The nanobody in this study covers a mixed patch on a polyketide cyclase from Pseudomonadota. Along one side runs a helix carrying charged side chains and a tryptophan. Beside it lie strands with nonpolar residues, bordered by loops containing glycine, proline and acidic groups.

Target sequence: MLPARTFSITIARDWRALYEAIWQPEFFPRWASGLAESDLRREGEYWLADGPEGPIRIRFTPHNDYGVMDHHVDLGEGADVHVPLRIVENGAGAEVMLTMFRQPGMDDERFAADIRWINRDLKALKNLIERGGGLDIGA

Starting nanobody sequence: EVQLVESGGGQVETGGSLRLSCQASGSDISYYDLAWFRQRPGKEREFVATIEPKSLATTYGSSVKGRFTISRDNAKSTVYLQMNSLKPEDTAVYYCYAGIRFFDSWGQGTQVTVSS

Modelled complex:
């Protein structure tokens, strides 16, 4: 078992509408940064990108009715990182939750850096959705 | 893998200025958080300044805000720290940092000594 931290952000958008707008892998780069040092390239059922220590392979969750957007980041050398990412109902809005598992050998400074990156990405998603980032303009 | 090499350290009198440079290689730093940290004698390493990859937003430690400026030149793979109005308390080894999710790299450090 690994130490875990869950981060969340409230977004002023119906949770199902939010899920349908952002679940596709092609949408992730509009708000999620830092996973790779290149654009994502589709390869069958997964995506590839360049990473600091070699190619990174990412598998995303298929469309579902539960708000599940988990992805798995294969960093190579047997390092497979599960990133739980969930959208749940919060009244008229949504709560977006991300769980980070502290990987073996990760020191406190790197763990803190990843936390800052996650919170920055969650804020970017909120701003994109709530500031009329194309998803609600016609509504 | 990102490699980082600092330069520009040295000795300077109180009130003086120095500019530190950090040359990066091995990766495209335009995707990275870049930062400076320092370790003062007898103290733990502490945050000095950071600059984000896309927004270019900067954040400074309270003890250096208003005196130090971080900047980056992605085309030259370089991050800078302009240090003005230097004080004896700024004497430290200054470290360059580059970070992305799951990975970071540190430079070997450069000594800055501020004399009274």
């Amino acid at each position: 078992m690994l130490p875990a931290r869950t981060f969340s952000i409230t977004i002023a958008r119906d949770w199902r509408a939010l899920y349908e707008a952002i679940w596709q892998p092609e949408f992730f780069p509009r708000w999620a940064s830092g996973l790779a040092e290149s654009d994502l390239r589709r390869e069958g059922e997964y995506w590839l990108a360049d990473g600091p220590e070699g190619p990174i392979r990412i598998r995303f969750t298929p469309h579902n009715d539960y708000g599940v957007m988990d992805h798995h980041v294969d960093l190579g050398e047997g390092a497979d990182v599960h990133v739980p990412l969930r959208i749940v109902e919060n009244g008229a809005g949504a709560e977006v939750m991300l769980t980070m598992f502290r990987q073996p050998g990760m020191d406190d400074e790197r763990f803190a850096a990843d936390i800052r990156w996650i919170n920055r990405d969650l804020k970017a998603l909120k701003n994109l959705i709530e500031r009329g980032g194309g998803l609600d303009i016609g509504a | 893998e990102v490699q980082l090499v600092e330069s520009g350290g040295g000795q300077v009198e109180t009130g003086g200025s120095l500019r530190l440079s950090c040359q990066a290689s091995g990766s495209d730093i335009s995707y990275y958080d870049l930062a400076w940290f320092r370790q003062r004698p007898g103290k733990e390493r502490e945050f000095v300044a950071t600059i984000e990859p896309k927004s270019l937003a900067t954040t400074y430690g309270s003890s250096v805000k208003g005196r130090f400026t971080i900047s980056r030149d992605n085309a030259k793979s370089t991050v800078y720290l302009q240090m003005n109005s230097l004080k004896p308390e700024d004497t430290a080894v200054y470290y360059c940092y580059a970070g992305i999710r799951f990975f970071d790299s540190w430079g070997q450090g450069t000594q800055v000594t501020v004399s009274s």

Residues are numbered sequentially along each chain, without an antibody numbering scheme. Every structure and outcome here comes from computation, and no affinity has been measured.

In the starting model, the binder's CDR3 loop reaches the target's helix and strands, while CDR1 lies near target E37. Binder D33 and E52 pair with target R120, and framework residue R45 pairs with target E109. Each variant is compared with the baseline, the best design up to that point.

## Variant 1: F102D

F102D, in CDR3, scores far below the starting design. The original phenylalanine rests against target L75 and V81, and its backbone hydrogen-bonds to target D114. With aspartate, the binder cannot be placed reliably. A likely reason is that a small, charged group is costly to bury among nonpolar side chains and cannot fill the ring's space.

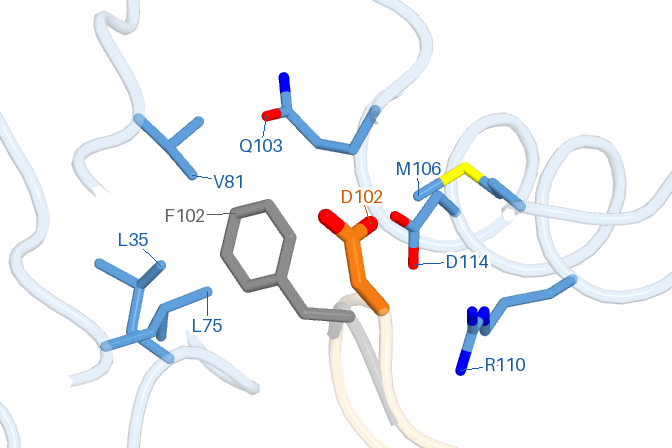
F102D overlaid on the earlier design's pose near target L35, L75, V81 and D114, with the old side chain gray, the new one orange and target residues blue. Dashes in these pictures mark polar contacts in a single prediction; the text follows the consensus of the predictions, so the two can differ.

## Variant 2: P53S and I100R

Together, P53S in CDR2 and I100R in CDR3 rank far higher, and both enter the baseline. Serine, like the proline before it, only grazes target W117, though it also brushes R120. Binder position 100 moves its contact from target G34 to W117, whose aromatic ring is a natural partner for arginine.

Binder Y97 gains contact with target A113, while hydrogen bonds from binder Y32 to target E37 and from binder R101 to target G34 disappear. This comparison alone cannot divide the credit between the mutations.

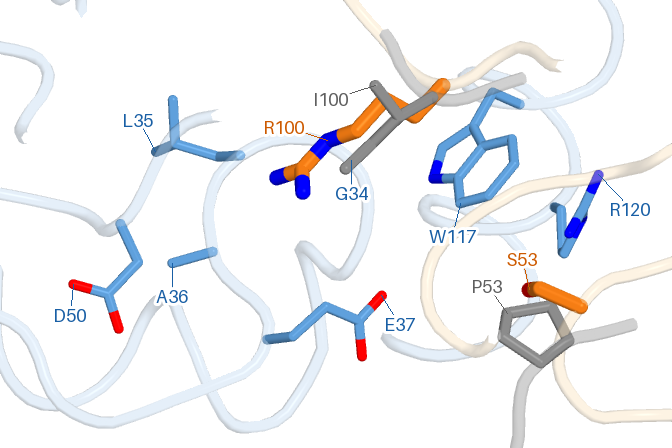
I100R and P53S, shown with target residues including G34, E37, W117 and R120.

## Variant 3: S27R and F103L

Combining S27R in CDR1 with F103L in CDR3 is computed to be unfavorable. Arginine makes fuller contact with target P52 than serine does. Leucine, however, gives up the phenylalanine's hold on target P52, I56 and L75 and merely skims E53 and R110. The lost nonpolar packing is a plausible cause, although neither mutation is tested alone.

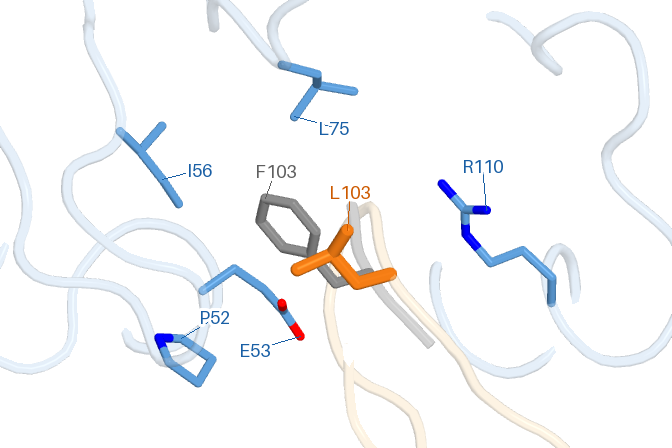
F103L beside target P52, E53, I56, L75 and R110.

## Variant 4: S53F and R101K

The variant with S53F and R101K scores far below the baseline. Phenylalanine lies against target W117 and R120, which serine hardly reaches. In CDR3, lysine retains the contacts with target G34, W117 and I118 but loses arginine's salt bridge to D114. Positive charge alone thus does not preserve that pairing, though the bulky ring at binder position 53 may share the blame.

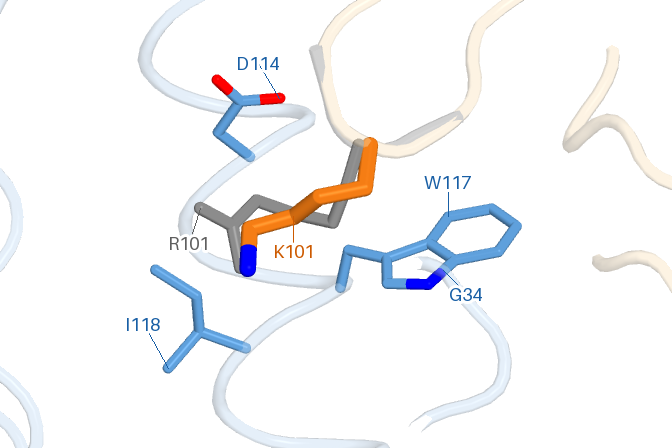
R101K among target G34, D114, W117 and I118.

## Variant 5: R100I

R100I, which restores the original isoleucine, ranks lower. Isoleucine still touches target W117 and adds G34 and A36, so a longer contact list does not ensure a better design. Because binder S53 stays in place, this comparison shows that arginine itself contributes. Its flat, charged tip may suit the tryptophan and nearby acidic loop better than a branched hydrocarbon does.

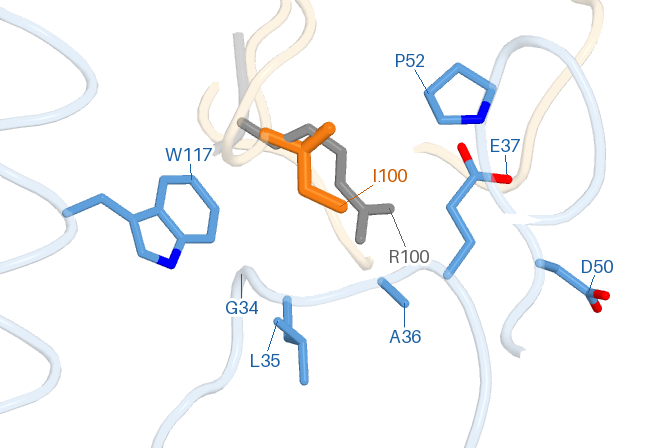
R100I with target G34, A36, E37 and W117 nearby.

## Variant 6: R101V

On its own, R101V is computed to be strongly unfavorable. Valine keeps contact with target G34 and W117 but reaches neither D114 nor I118. A new salt bridge from binder R45 to target D107 does not compensate. Arginine appears to do double duty here, laying its long chain against nonpolar groups while its tip pairs with the aspartate.

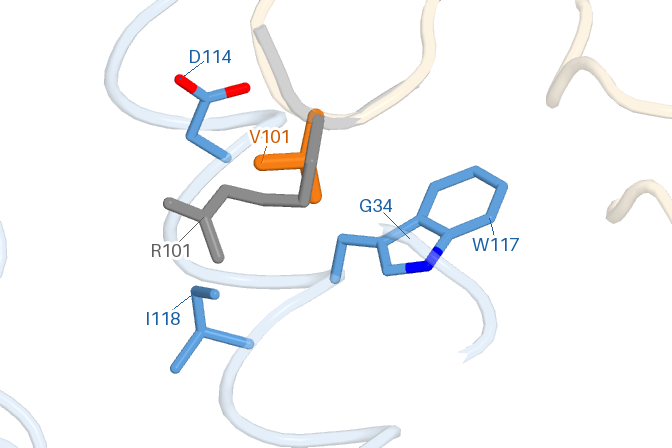
R101V set against target G34, D114, W117 and I118.

## Variant 7: G26D and D104F

With G26D and D104F, the design ranks about level with the baseline, and neither mutation is kept. Binder position 26, in CDR1, has no consistent target contact in either form. In CDR3, phenylalanine preserves the contact with target R110 and removes a negative charge close to target D107, which now hydrogen-bonds to binder W106. These and other nearby adjustments bring no net benefit.

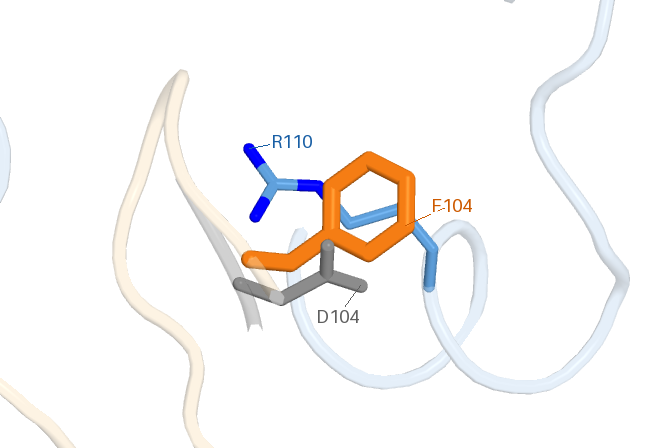
D104F next to target R110.

## Variant 8: Y32Q

The CDR1 mutation Y32Q scores below the baseline. Tyrosine and glutamine both make only glancing contact with target P52, and binder R45 gains a salt bridge to target D107. The contacts do not explain the drop. The ring might help support the binder's own loops, but that is conjecture.

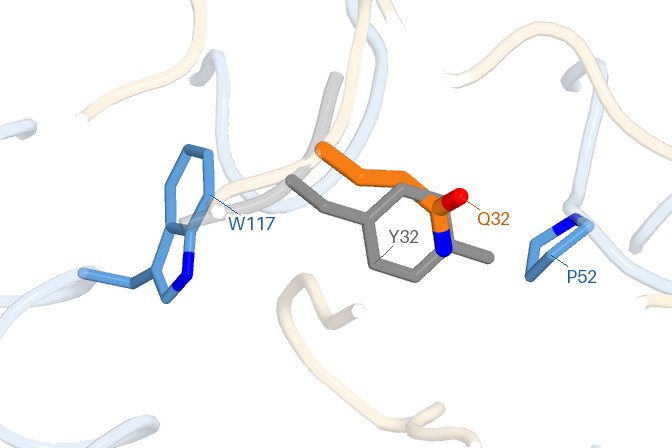
Y32Q in the vicinity of target P52 and W117.

## Variant 9: R100K and R101Q

Changing both CDR3 arginines, through R100K and R101Q, ranks lower. Lysine stays against target W117 and forms a salt bridge with E37. Glutamine keeps target G34 and W117 but loses I118 and the salt bridge to D114. The result fits the cost of replacing binder R101 seen earlier, and leaves open whether lysine alone would serve at position 100.

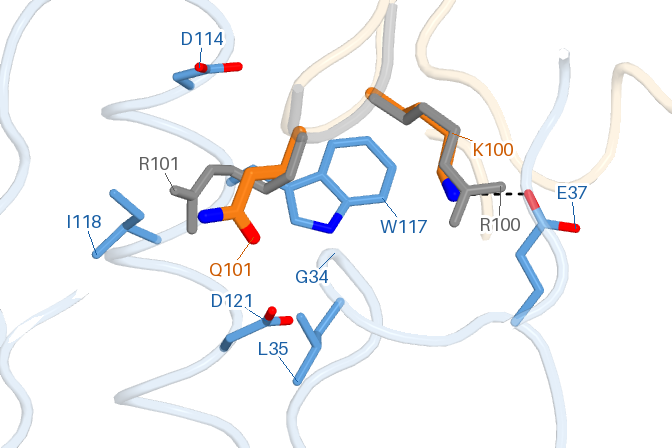
R100K and R101Q with target G34, E37, D114, W117 and I118.

## Variant 10: S53Q

S53Q scores above the baseline and is carried forward alongside binder R100. Where serine only brushes target W117 and R120, glutamine settles against W117 and hydrogen-bonds to E37. Its extra length and amide tip probably let it link the helix to the acidic loop.

The surroundings adjust too. Binder Y31 shifts from target E37 to G51, binder R45 pairs with target D107, and binder R100 hydrogen-bonds to the backbone of target S33.

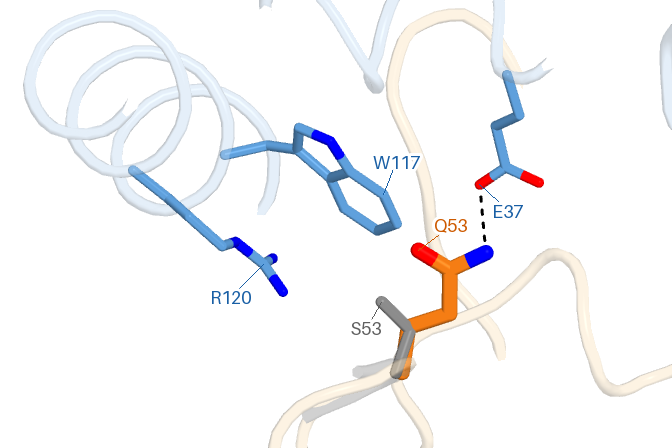
S53Q near target E37, W117 and R120.

## Variant 11: Q53K and G99L

The pairing of Q53K with G99L ranks far below the new baseline. Lysine remains on target W117 but loses the hydrogen bond to E37, despite its complementary charge. Leucine in CDR3 adds contacts with target R110, A113 and W117, while binder S27 and Y31 lose their hold on the target's G51–P52 loop. Added bulk at position 99 may push the binder out of position, but the two effects cannot be separated.

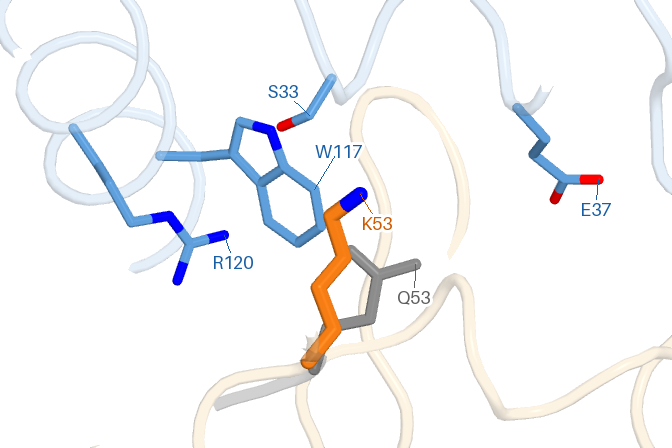
Q53K alongside target S33, E37, W117 and R120.

## Variant 12: F102Y

F102Y is computed to be roughly neutral, so phenylalanine stays. In the current baseline, its ring sits among target L35, V73, L75, V81 and V83, with a backbone hydrogen bond to R110. Tyrosine keeps that bond and most of the packing but loses L35 and V83, while binder E52 gains a salt bridge to target R116. Given the aspartate result, this site seems to want an aromatic ring and to tolerate an added hydroxyl.

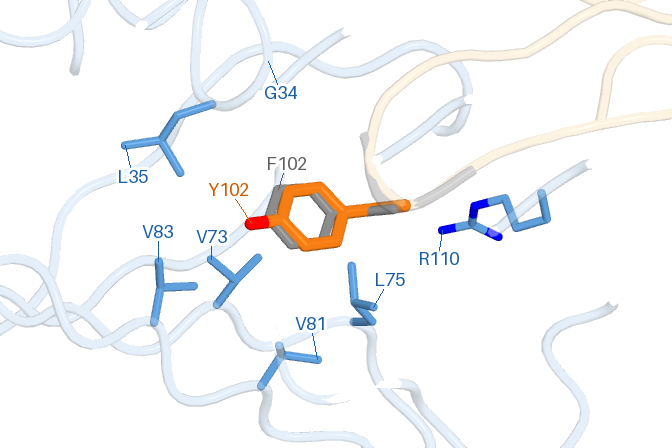
F102Y amid target L35, V73, L75, V81, V83 and R110.

## Variant 13: E52Y and F103V

E52Y together with F103V scores far lower. In the baseline, the binder's CDR2 glutamate forms a salt bridge with target R120, and binder F103 covers target P52, E53, I56 and L75. The variant has no dependable predicted placement, so its contacts cannot be read. Losing the charge pair, shrinking the nonpolar side chain, or both could be responsible.

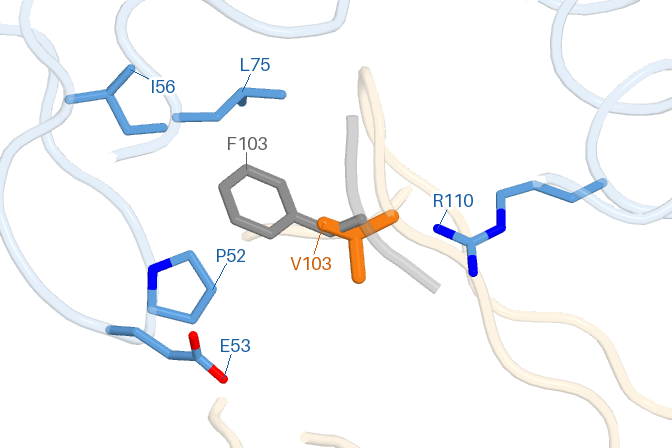
F103V with target P52, E53, I56 and L75.

## Variant 14: R100I and R101L

The double mutation R100I and R101L is computed to be highly unfavorable. In this baseline, binder R100 hydrogen-bonds to the backbone of target S33 and G34 and pairs with E37, while binder R101 pairs with target D114. Neither hydrocarbon side chain can supply such interactions, and the modelled binding position becomes uncertain. This agrees with the losses from replacing each arginine separately.

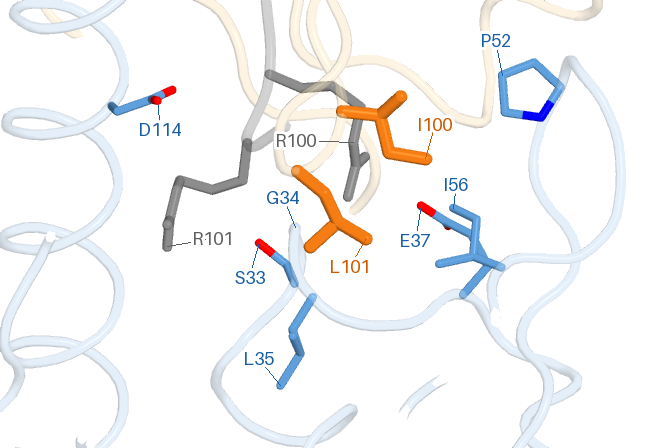
R101L and R100I, with target S33, G34, E37, P52 and D114.

## Variant 15: R101S and F103L

A design carrying R101S and F103L ranks much lower than the baseline. Serine retains only target G34, giving up D114, W117 and I118. Leucine retains only target P52, giving up E53, I56 and L75. CDR3 thus loses contact with the helix and the strands at once, which probably accounts for the drop, though each mutation's share is unknown.

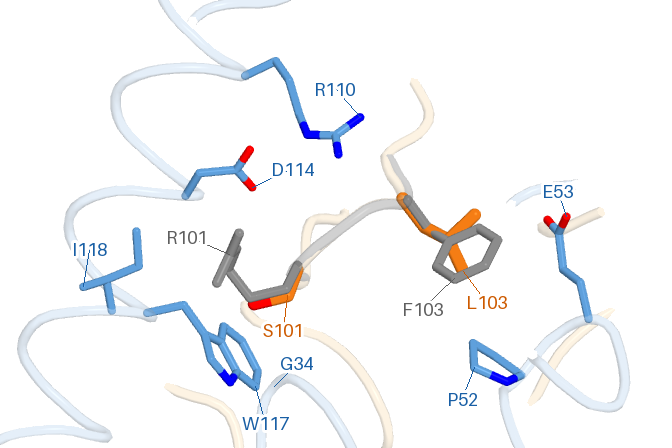
R101S and F103L near target G34, P52, E53, D114, W117 and I118.

## Variant 16: Y31G

Y31G, in CDR1, scores below the baseline. The tyrosine lies over target G51 and P52, whereas glycine makes only faint contact with E37 and W117. Binder R100 also loses its hydrogen bond to target S33, and binder D104 its salt bridge to target R110. The ring likely provides a flat surface for the glycine–proline loop and helps steady neighboring contacts.

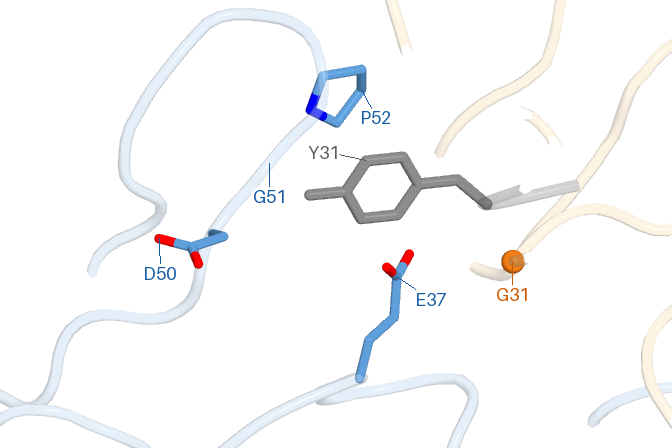
Y31G beside target E37, D50, G51 and P52.

## Variant 17: Q53S and R101P

Q53S combined with R101P ranks lower. Serine gives up the hydrogen bond to target E37, and proline keeps target G34 and W117 but loses D114 and I118. Binder F102 also loses its backbone bond to target R110, and binder F103 leaves target L75, perhaps because proline reshapes CDR3. The contacts do not explain why this drop is milder than that of R101V.

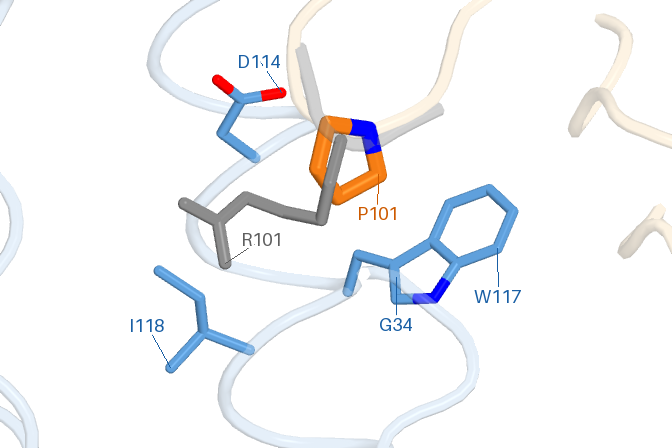
R101P with target G34, D114, W117 and I118.

## What this target wants from a binder

The best design is variant 10, which differs from the start by P53Q and I100R. It ranks far above the starting nanobody, and its interface is predicted with confidence.

Final sequence: EVQLVESGGGQVETGGSLRLSCQASGSDISYYDLAWFRQRPGKEREFVATIEQKSLATTYGSSVKGRFTISRDNAKSTVYLQMNSLKPEDTAVYYCYAGRRFFDSWGQGTQVTVSS

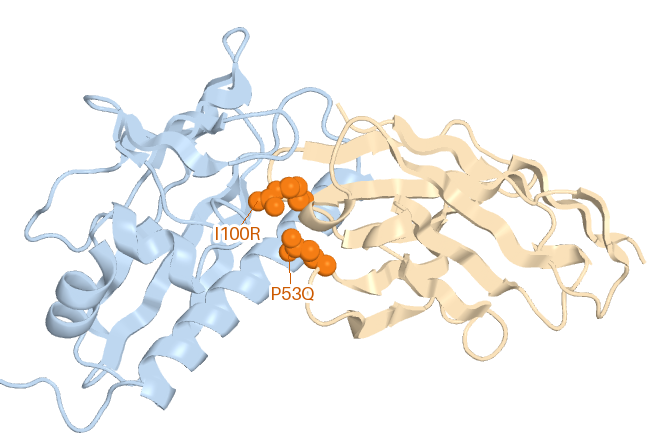
The whole final complex, with the target pale blue, the binder pale orange and side chains that differ from the start as orange spheres.

The predictions favor a CDR3 with two arginines followed by two aromatic rings. Binder R100 links target W117 to E37 and the S33–G34 backbone. Binder R101 pairs with target D114 and lies against W117 and I118, and every variant replacing it ranks lower. Binder F102 covers the nonpolar patch around target L75 and V81, where tyrosine does about as well. Binder F103 spans target P52, I56 and L75, although its importance is inferred only from paired mutations.

Around this core, the models favor glutamine at binder position 53, reaching target E37 and W117, and tyrosines at binder positions 31 and 32, near target P52. The final design also keeps binder D33 and E52 paired with target R120, though neither is tested alone.

The predictions argue against a negative charge at binder position 102 and against swapping either CDR3 arginine for a nonpolar residue. More tentatively, they disfavor a smaller side chain at binder position 103 or added bulk at 99.